# A minibinder against a DUF5318 domain-containing protein

The binder covers a mixed surface on its target, a DUF5318 domain-containing protein from Actinomycetes. One helical stretch displays alanines and aromatic rings beside a proline and an arginine. A loop running into a strand offers polar side chains and backbone groups, and a second helical stretch adds glutamate, histidine and arginine.

Target sequence: MIRWRDEVDHTLARNAELARWRNGEVPAAKLRDADPRLVAAARFHGVPGDAKCPLCRTGDLRLVSWIFGENLGHRSGTACGASELAHVVAERGPCTVQTVEVCPDCRWNFRVRTATATTADAD

Starting binder, 91 residues: MNALEYAELLLKNLPIIIELAKQSGGYGSYKSERSTEDIIEYVIDKLKFFAEEEAPKKEVIAYMSYVSFVYNLSEKEAKEILKKVKEKLEQ

Here is the predicted structure of the unmutated complex.
């Protein structure tokens, strides 16, 4: 069971960036810059998001999580599925998780959440 | 299947794994930021996790296609990695 700590919701930053795009301050191409590696991770490891892409308005968003931590060794900086995350935390200890929403169709992407994953039973 | 059996499965299916990796979308020529040894250890960890979950063969094959795409591995490079993975798992 994952216990979340130090959660940061980046929705205000996301909405601000989209507002800048609507106002002509940021070109769509700058926002549609998902790395091919991120798109592949979203397709393989991602889960369905709740909404359509805010740019193309037709694409189905996917959510993919990336894990980071010195305790993770070679797993740091890799994508991680939900059931796999519990396994990693149980074996290696707490880690930082960054959740990214991705549109595989148009390559919109934004980090929507950062948090620390721990176990309730781990110290 | 155990992790060693998955490694053998991946070696057996390597040509289709690489073909699927080429089809994964925006194929680019960018260098991997991870050493070969880091990739080997990552694959070992993942195969052990798949063994604990009794993952379907299709999922394990898809994982290796993902790895091959993300790290821009040729068939030869992927083969060398999987041989080393197998060797370490046999110990």
């Amino acid at each position: 069971m994952i216990r979340w700590r130090d959660e940061v919701d980046h929705t205000l930053a996301r909405n601000a960036e989209l507002a800048r795009w609507r106002n002509g301050e940021v070109p769509a191409a700058k926002l549609r810059d998902a790395d091919p590696r991120l798109v592949a991770a979203a397709r393989f490891h991602g889960v369905p998001g709740d909404a359509k892409c805010p740019l193309c308005r037709t694409g189905d968003l996917r959510l993919v999580s990336w894990i980071f931590g010195e305790n993770l060794g070679h797993r740091s900086g890799t994508a991680c599925g939900a059931s796999e995350l519990a396994h990693v935390v149980a074996e290696r200890g707490p880690c930082t998780v960054q959740t990214v929403e991705v549109c595989p169709d148009c390559r919109w992407n934004f980090r929507v959440r950062t948090a620390t994953a721990t176990t309730a039973d781990a110290d | 299947m155990n992790a060693l059996e998955y490694a053998e499965l991946l070696l057996k299916n390597l040509p289709i794994i690489i073909e699927l990796a080429k089809q994964s979308g925006g194929y680019g020529s960018y260098k991997s930021e991870r050493s070969t040894e880091d990739i080997i250890e990552y694959v070992i960890d993942k195969l052990k996790f798949f063994a604990e979950e009794e993952a379907p063969k299709k999922e394990v094959i898809a994982y290796m296609s993902y790895v091959s795409f993300v790290y821009n591995l040729s068939e030869k490079e992927a083969k060398e990695i999987l041989k080393k993975v197998k060797e370490k798992l046999e110990q």

Helix 3 of the binder lies against the target from Pro36 to His45, while helix 2 spans the target's His74 loop, the adjoining strand and the helix bearing Glu84 and His87. Each variant is made from, and compared with, the incumbent, the best design so far. All structures and binding effects are computed estimates, and none has been tested by experiment.

## 1. Tyr42Leu

Tyr42, on binder helix 2, rests against the target's Arg75 and Thr78. When Tyr42Leu is introduced into the starting design, predicted binding improves, and the variant becomes the incumbent.

Leucine keeps both partners and adds the target's His74, although binder Asp45 stops packing against that histidine. A compact, branched side chain probably fits this junction of loop and strand better than a long, rigid ring.

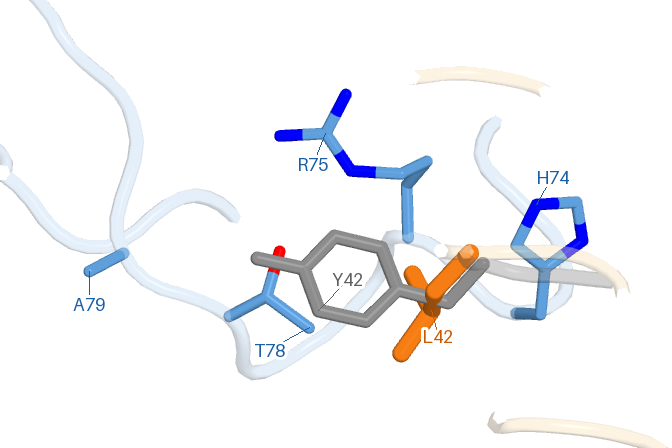
Tyr42Leu, with the old side chain in gray, the new one in orange, and target His74, Arg75, Thr78 and Ala79 in blue. Here and below, any dashes link polar atoms that lie close in one sampled model; the text counts only contacts that most of the models share.

## 2. Val70Asp

Val70, on binder helix 3, leans on the target's Arg37. For Val70Asp, the computed verdict on binding is strongly unfavorable, and valine stays.

The variant cannot be placed reliably on the target. An acid beside an arginine might suggest a salt bridge, but arginine also has a hydrocarbon stem. Valine plausibly covers that stem, where a carboxylate would shed water without compensation.

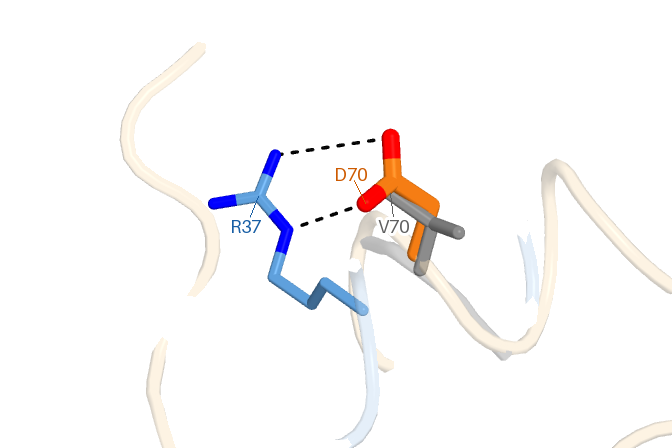
Val70Asp beside target Arg37.

## 3. Phe49Trp

Phe49, on binder helix 2, lies across the target's Glu84 and His87. With Phe49Trp, predicted affinity stays about where it was, so the incumbent is retained.

The indole keeps both contacts and reaches the target's Ser83, while binder Glu52 loses its hydrogen bond to His87. The site appears to accept a larger ring, with gain and loss perhaps cancelling.

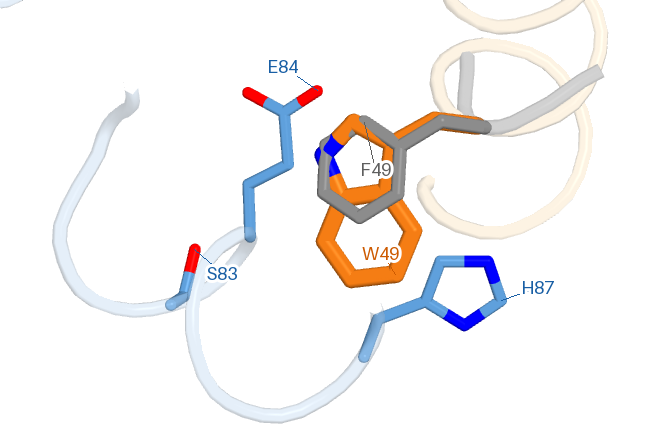
Phe49Trp with target Ser83, Glu84 and His87.

## 4. Phe49Asn

Here the binder ring that covers target Glu84 and His87 gives way to a small amide. Introducing Phe49Asn is expected to lower binding sharply, and the substitution is set aside.

No dependable bound arrangement emerges. Although both target residues are polar, they seem to need a broad surface to lie against, which phenylalanine and tryptophan supply and asparagine does not.

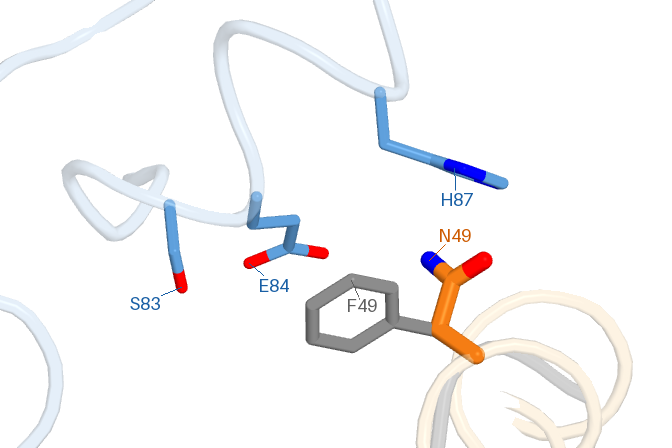
Phe49Asn, laid onto the earlier design's pose, with target Ser83, Glu84 and His87.

## 5. Leu42Ala

Binder Leu42 nestles among the target's His74, Arg75 and Thr78. In modelled binding, the Leu42Ala variant falls far short of the incumbent, so leucine remains.

The complex is too uncertain for its contacts to be read. A lone methyl group presumably cannot fill the space that leucine occupies, so leucine's advantage over tyrosine is unlikely to be smallness alone.

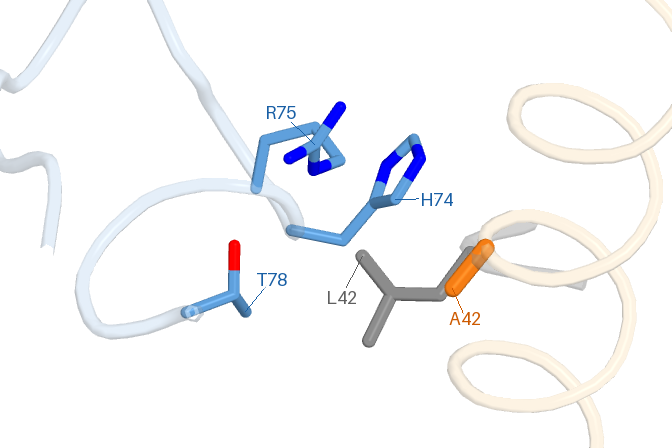
Leu42Ala with target His74, Arg75 and Thr78.

## 6. Val70Ala

Binder Val70, in contact with target Arg37, is trimmed to a methyl group. When Val70Ala enters the incumbent, predicted binding declines, and valine is again kept.

This variant also lacks a trustworthy placement, though the penalty is milder than with aspartate. The order suggests that removing nonpolar bulk has one cost and adding a charge has another.

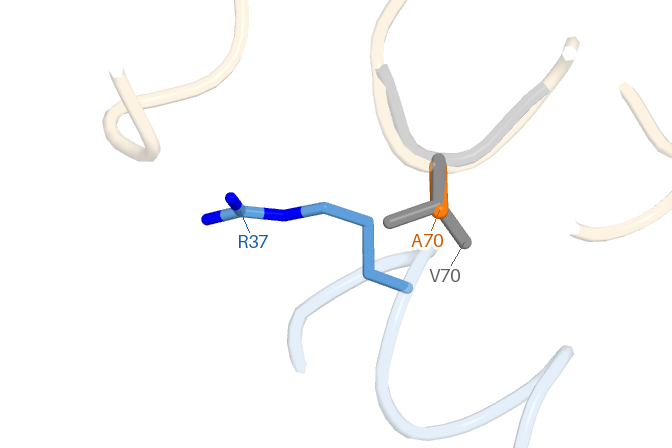
Val70Ala beside target Arg37.

## 7. Phe50Gln

Phe50, on binder helix 2, only grazes the target's Phe44. For Phe50Gln, the predicted binding verdict is favorable, and the substitution is carried forward.

Glutamine is just as marginal a neighbor of Phe44. Elsewhere, binder Lys46 loses its packing with target Glu84, binder Glu52 its hydrogen bond to target His87, and binder Phe69 its contact with target Arg37. These changes do not explain the gain, though a polar residue may simply suit the rim of the interface.

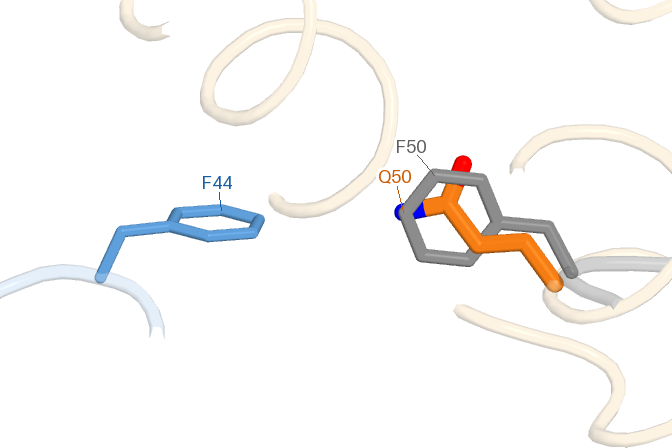
Phe50Gln near target Phe44.

## 8. Phe49Ser

Binder Phe49, the partner of target Glu84 and His87, is exchanged for a short hydroxyl side chain. With Phe49Ser, computed affinity falls steeply, and the incumbent stands.

The model offers no convincing complex. Serine echoes asparagine, supporting the inference that this position needs a large packing surface that small hydrogen-bonding groups cannot replace.

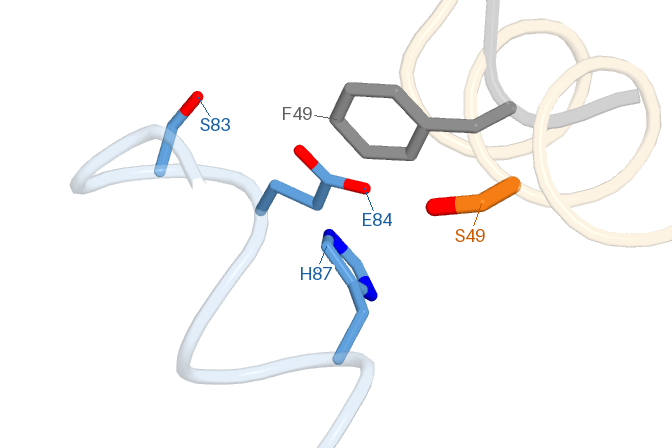
Phe49Ser with target Ser83, Glu84 and His87.

## 9. Asp45Ser

Asp45, on binder helix 2, forms a hydrogen bond with the target's His74 and a salt bridge with its Arg92. Introducing Asp45Ser is predicted to weaken binding, so aspartate stays.

Serine makes neither interaction and merely brushes target Arg75. It has no charge to pair with the arginine and is probably too short to engage the histidine.

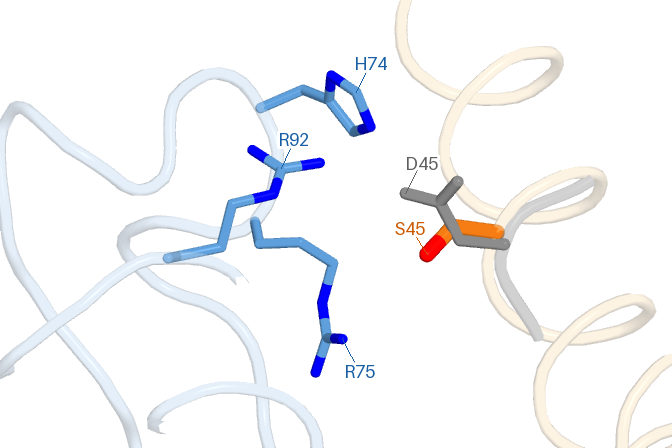
Asp45Ser with target His74, Arg75 and Arg92.

## 10. Ser24Gln

Ser24 sits in a binder loop and has no consistent contact with the target. The Ser24Gln variant outperforms the incumbent in predicted binding and takes its place.

The longer side chain just reaches target Ala40, and binder Phe69 regains its packing against target Arg37. Glutamine may help seat this edge of the interface, but so light a touch leaves the cause uncertain.

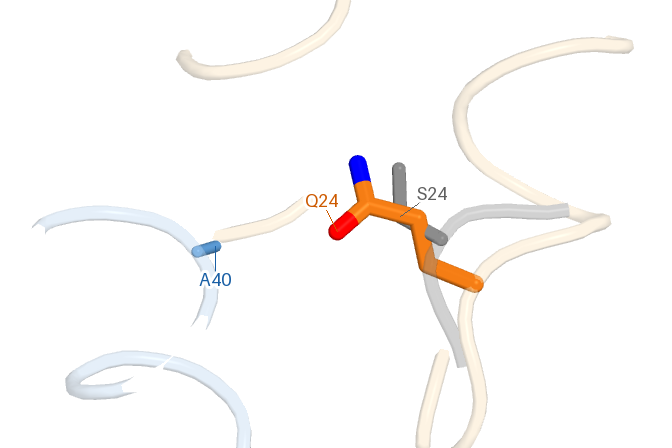
Ser24Gln near target Ala40.

## 11. Asp45Glu

Binder Asp45, which links target His74 and Arg92, is lengthened by a methylene group. When Asp45Glu is introduced, modelled binding holds roughly steady, and the incumbent is unchanged.

Glutamate preserves both polar interactions, packs against His74 and Arg75 of the target, and adds a salt bridge to Arg75. Taken with the serine result, this suggests that the carboxylate is what matters. The cost of ordering a more flexible side chain may offset the added contacts.

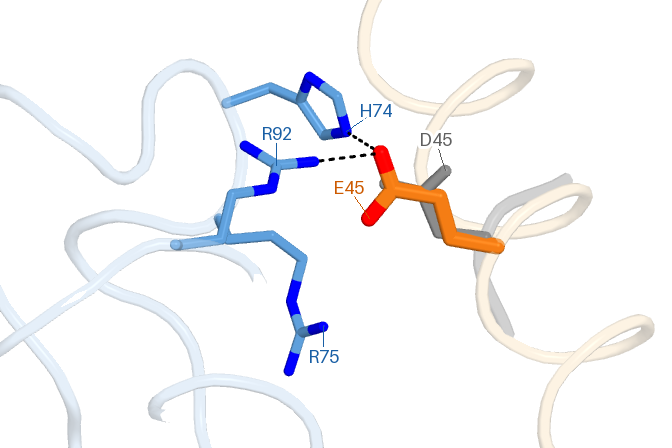
Asp45Glu with target His74, Arg75 and Arg92.

## 12. Lys46Tyr

In the current incumbent, Lys46 of helix 2 lies against the target's Phe44 and Glu84 and forms a salt bridge with the latter. For Lys46Tyr, the computed binding verdict is about neutral, and lysine is retained.

Tyrosine keeps only the Phe44 contact. Either the salt bridge contributes little, as is common near solvent, or aromatic packing makes up for it.

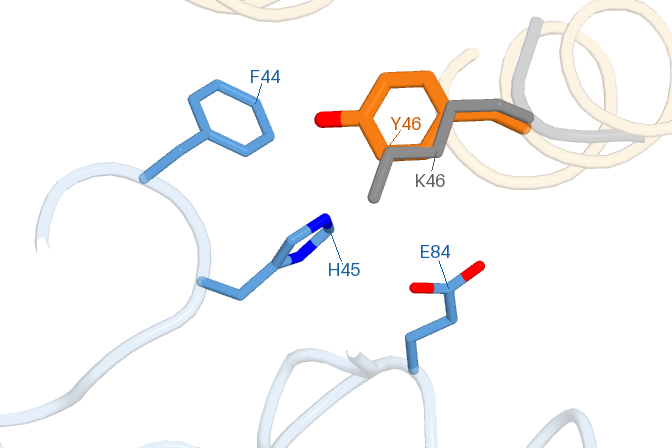
Lys46Tyr with target Phe44, His45 and Glu84.

## 13. Leu42Tyr

Binder Leu42, touching target His74, Arg75 and Thr78, reverts to the starting residue, now in the company of Gln24 and Gln50. With Leu42Tyr, predicted affinity drops greatly, so leucine is kept.

Tyrosine contacts only Arg75, and binder Tyr63 on helix 3 parts from target Phe44. The bulky ring may shift the way the whole binder sits. The preference for leucine thus holds in both backgrounds.

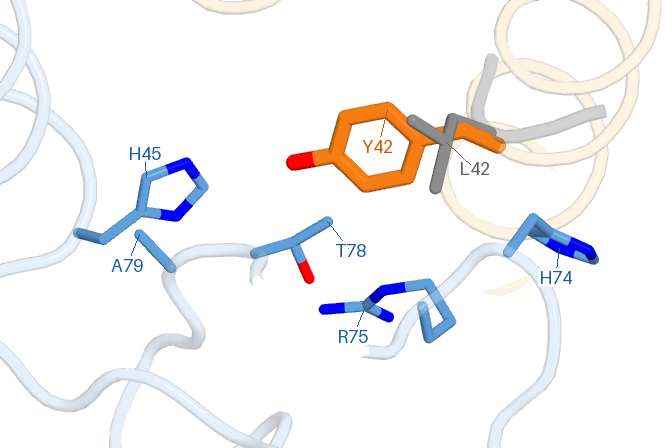
Leu42Tyr with target His45, His74, Arg75, Thr78 and Ala79.

## 14. Tyr30Gln

Tyr30, in a binder loop, rests on the target's Arg37. Introducing Tyr30Gln is expected to reduce binding, and the substitution is not adopted.

Glutamine still packs against Arg37, and both it and binder Val70 gain backbone hydrogen bonds with that residue. These apparently do not replace the aromatic face, which is well suited to lying against an arginine.

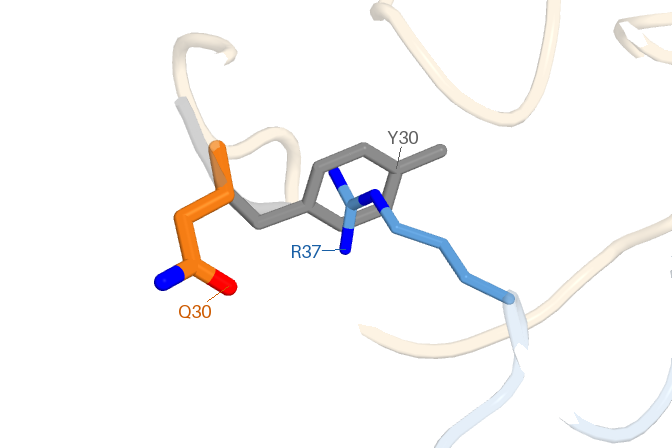
Tyr30Gln beside target Arg37.

## 15. Glu59Asp

Glu59, on binder helix 3, makes only glancing contact with target Phe44. The Glu59Asp variant roughly parallels the incumbent in predicted binding and does not displace it.

Aspartate is similarly peripheral. With the charge conserved and little contact at stake, the shorter side chain probably changes little for the target.

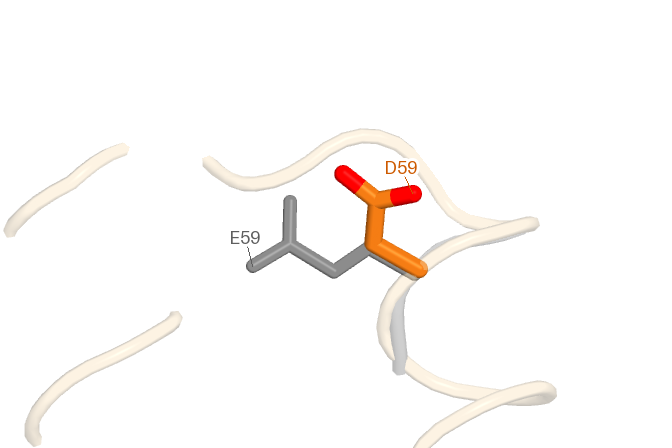
Glu59Asp, with no target residue close enough to be drawn.

## 16. Tyr66Met

Tyr66, on binder helix 3, sits against the target's Ala40, Ala41, Phe44 and His45. When Tyr66Met is introduced, predicted binding declines severely, and tyrosine stays.

No bound geometry can be assigned with confidence. The two alanines likely leave a shallow hollow bordered by rings, which a flat aromatic group fills better than a slender, flexible methionine.

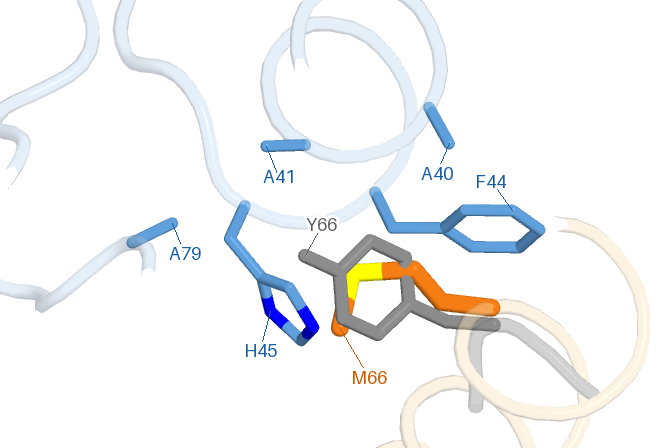
Tyr66Met with target Ala40, Ala41, Phe44, His45 and Ala79.

## What the target wants from a binder

The best design overall is Ser24Gln/Tyr42Leu/Phe50Gln. It is predicted to bind far better than the starting design, and its interface is modelled with confidence.

Final sequence: MNALEYAELLLKNLPIIIELAKQQGGYGSYKSERSTEDIIELVIDKLKFQAEEEAPKKEVIAYMSYVSFVYNLSEKEAKEILKKVKEKLEQ

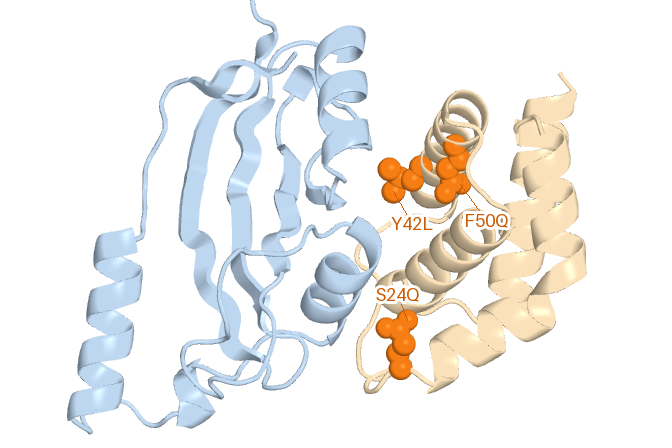
The final complex, with the target in pale blue, the binder in pale orange, and the side chains of Ser24Gln/Tyr42Leu/Phe50Gln as orange spheres.

The predictions favor an interface carried by well-fitted packing at binder positions 42, 49, 66 and 70. On helix 2, they call for a medium-sized aliphatic residue, leucine, at 42 against target His74, Arg75 and Thr78, and for phenylalanine or tryptophan at 49 over target Glu84 and His87. On helix 3, they favor tyrosine at 66 against the target's alanines, Phe44 and His45, and valine at 70 against its Arg37.

In support, the models prefer an acid of either length at binder position 45, facing target His74 and Arg92, and tyrosine at 30 beside target Arg37. Glutamine is favored at the peripheral positions 24 and 50, for less clear reasons, while 46 and 59 tolerate the substitutions tried.

The predictions argue against alanine or tyrosine at 42, small polar residues at 49, methionine at 66, aspartate or alanine at 70, serine at 45 and glutamine at 30. Even opposite the target's charged residues, they generally favor keeping a close-fitting nonpolar or aromatic surface over trading it for a polar group.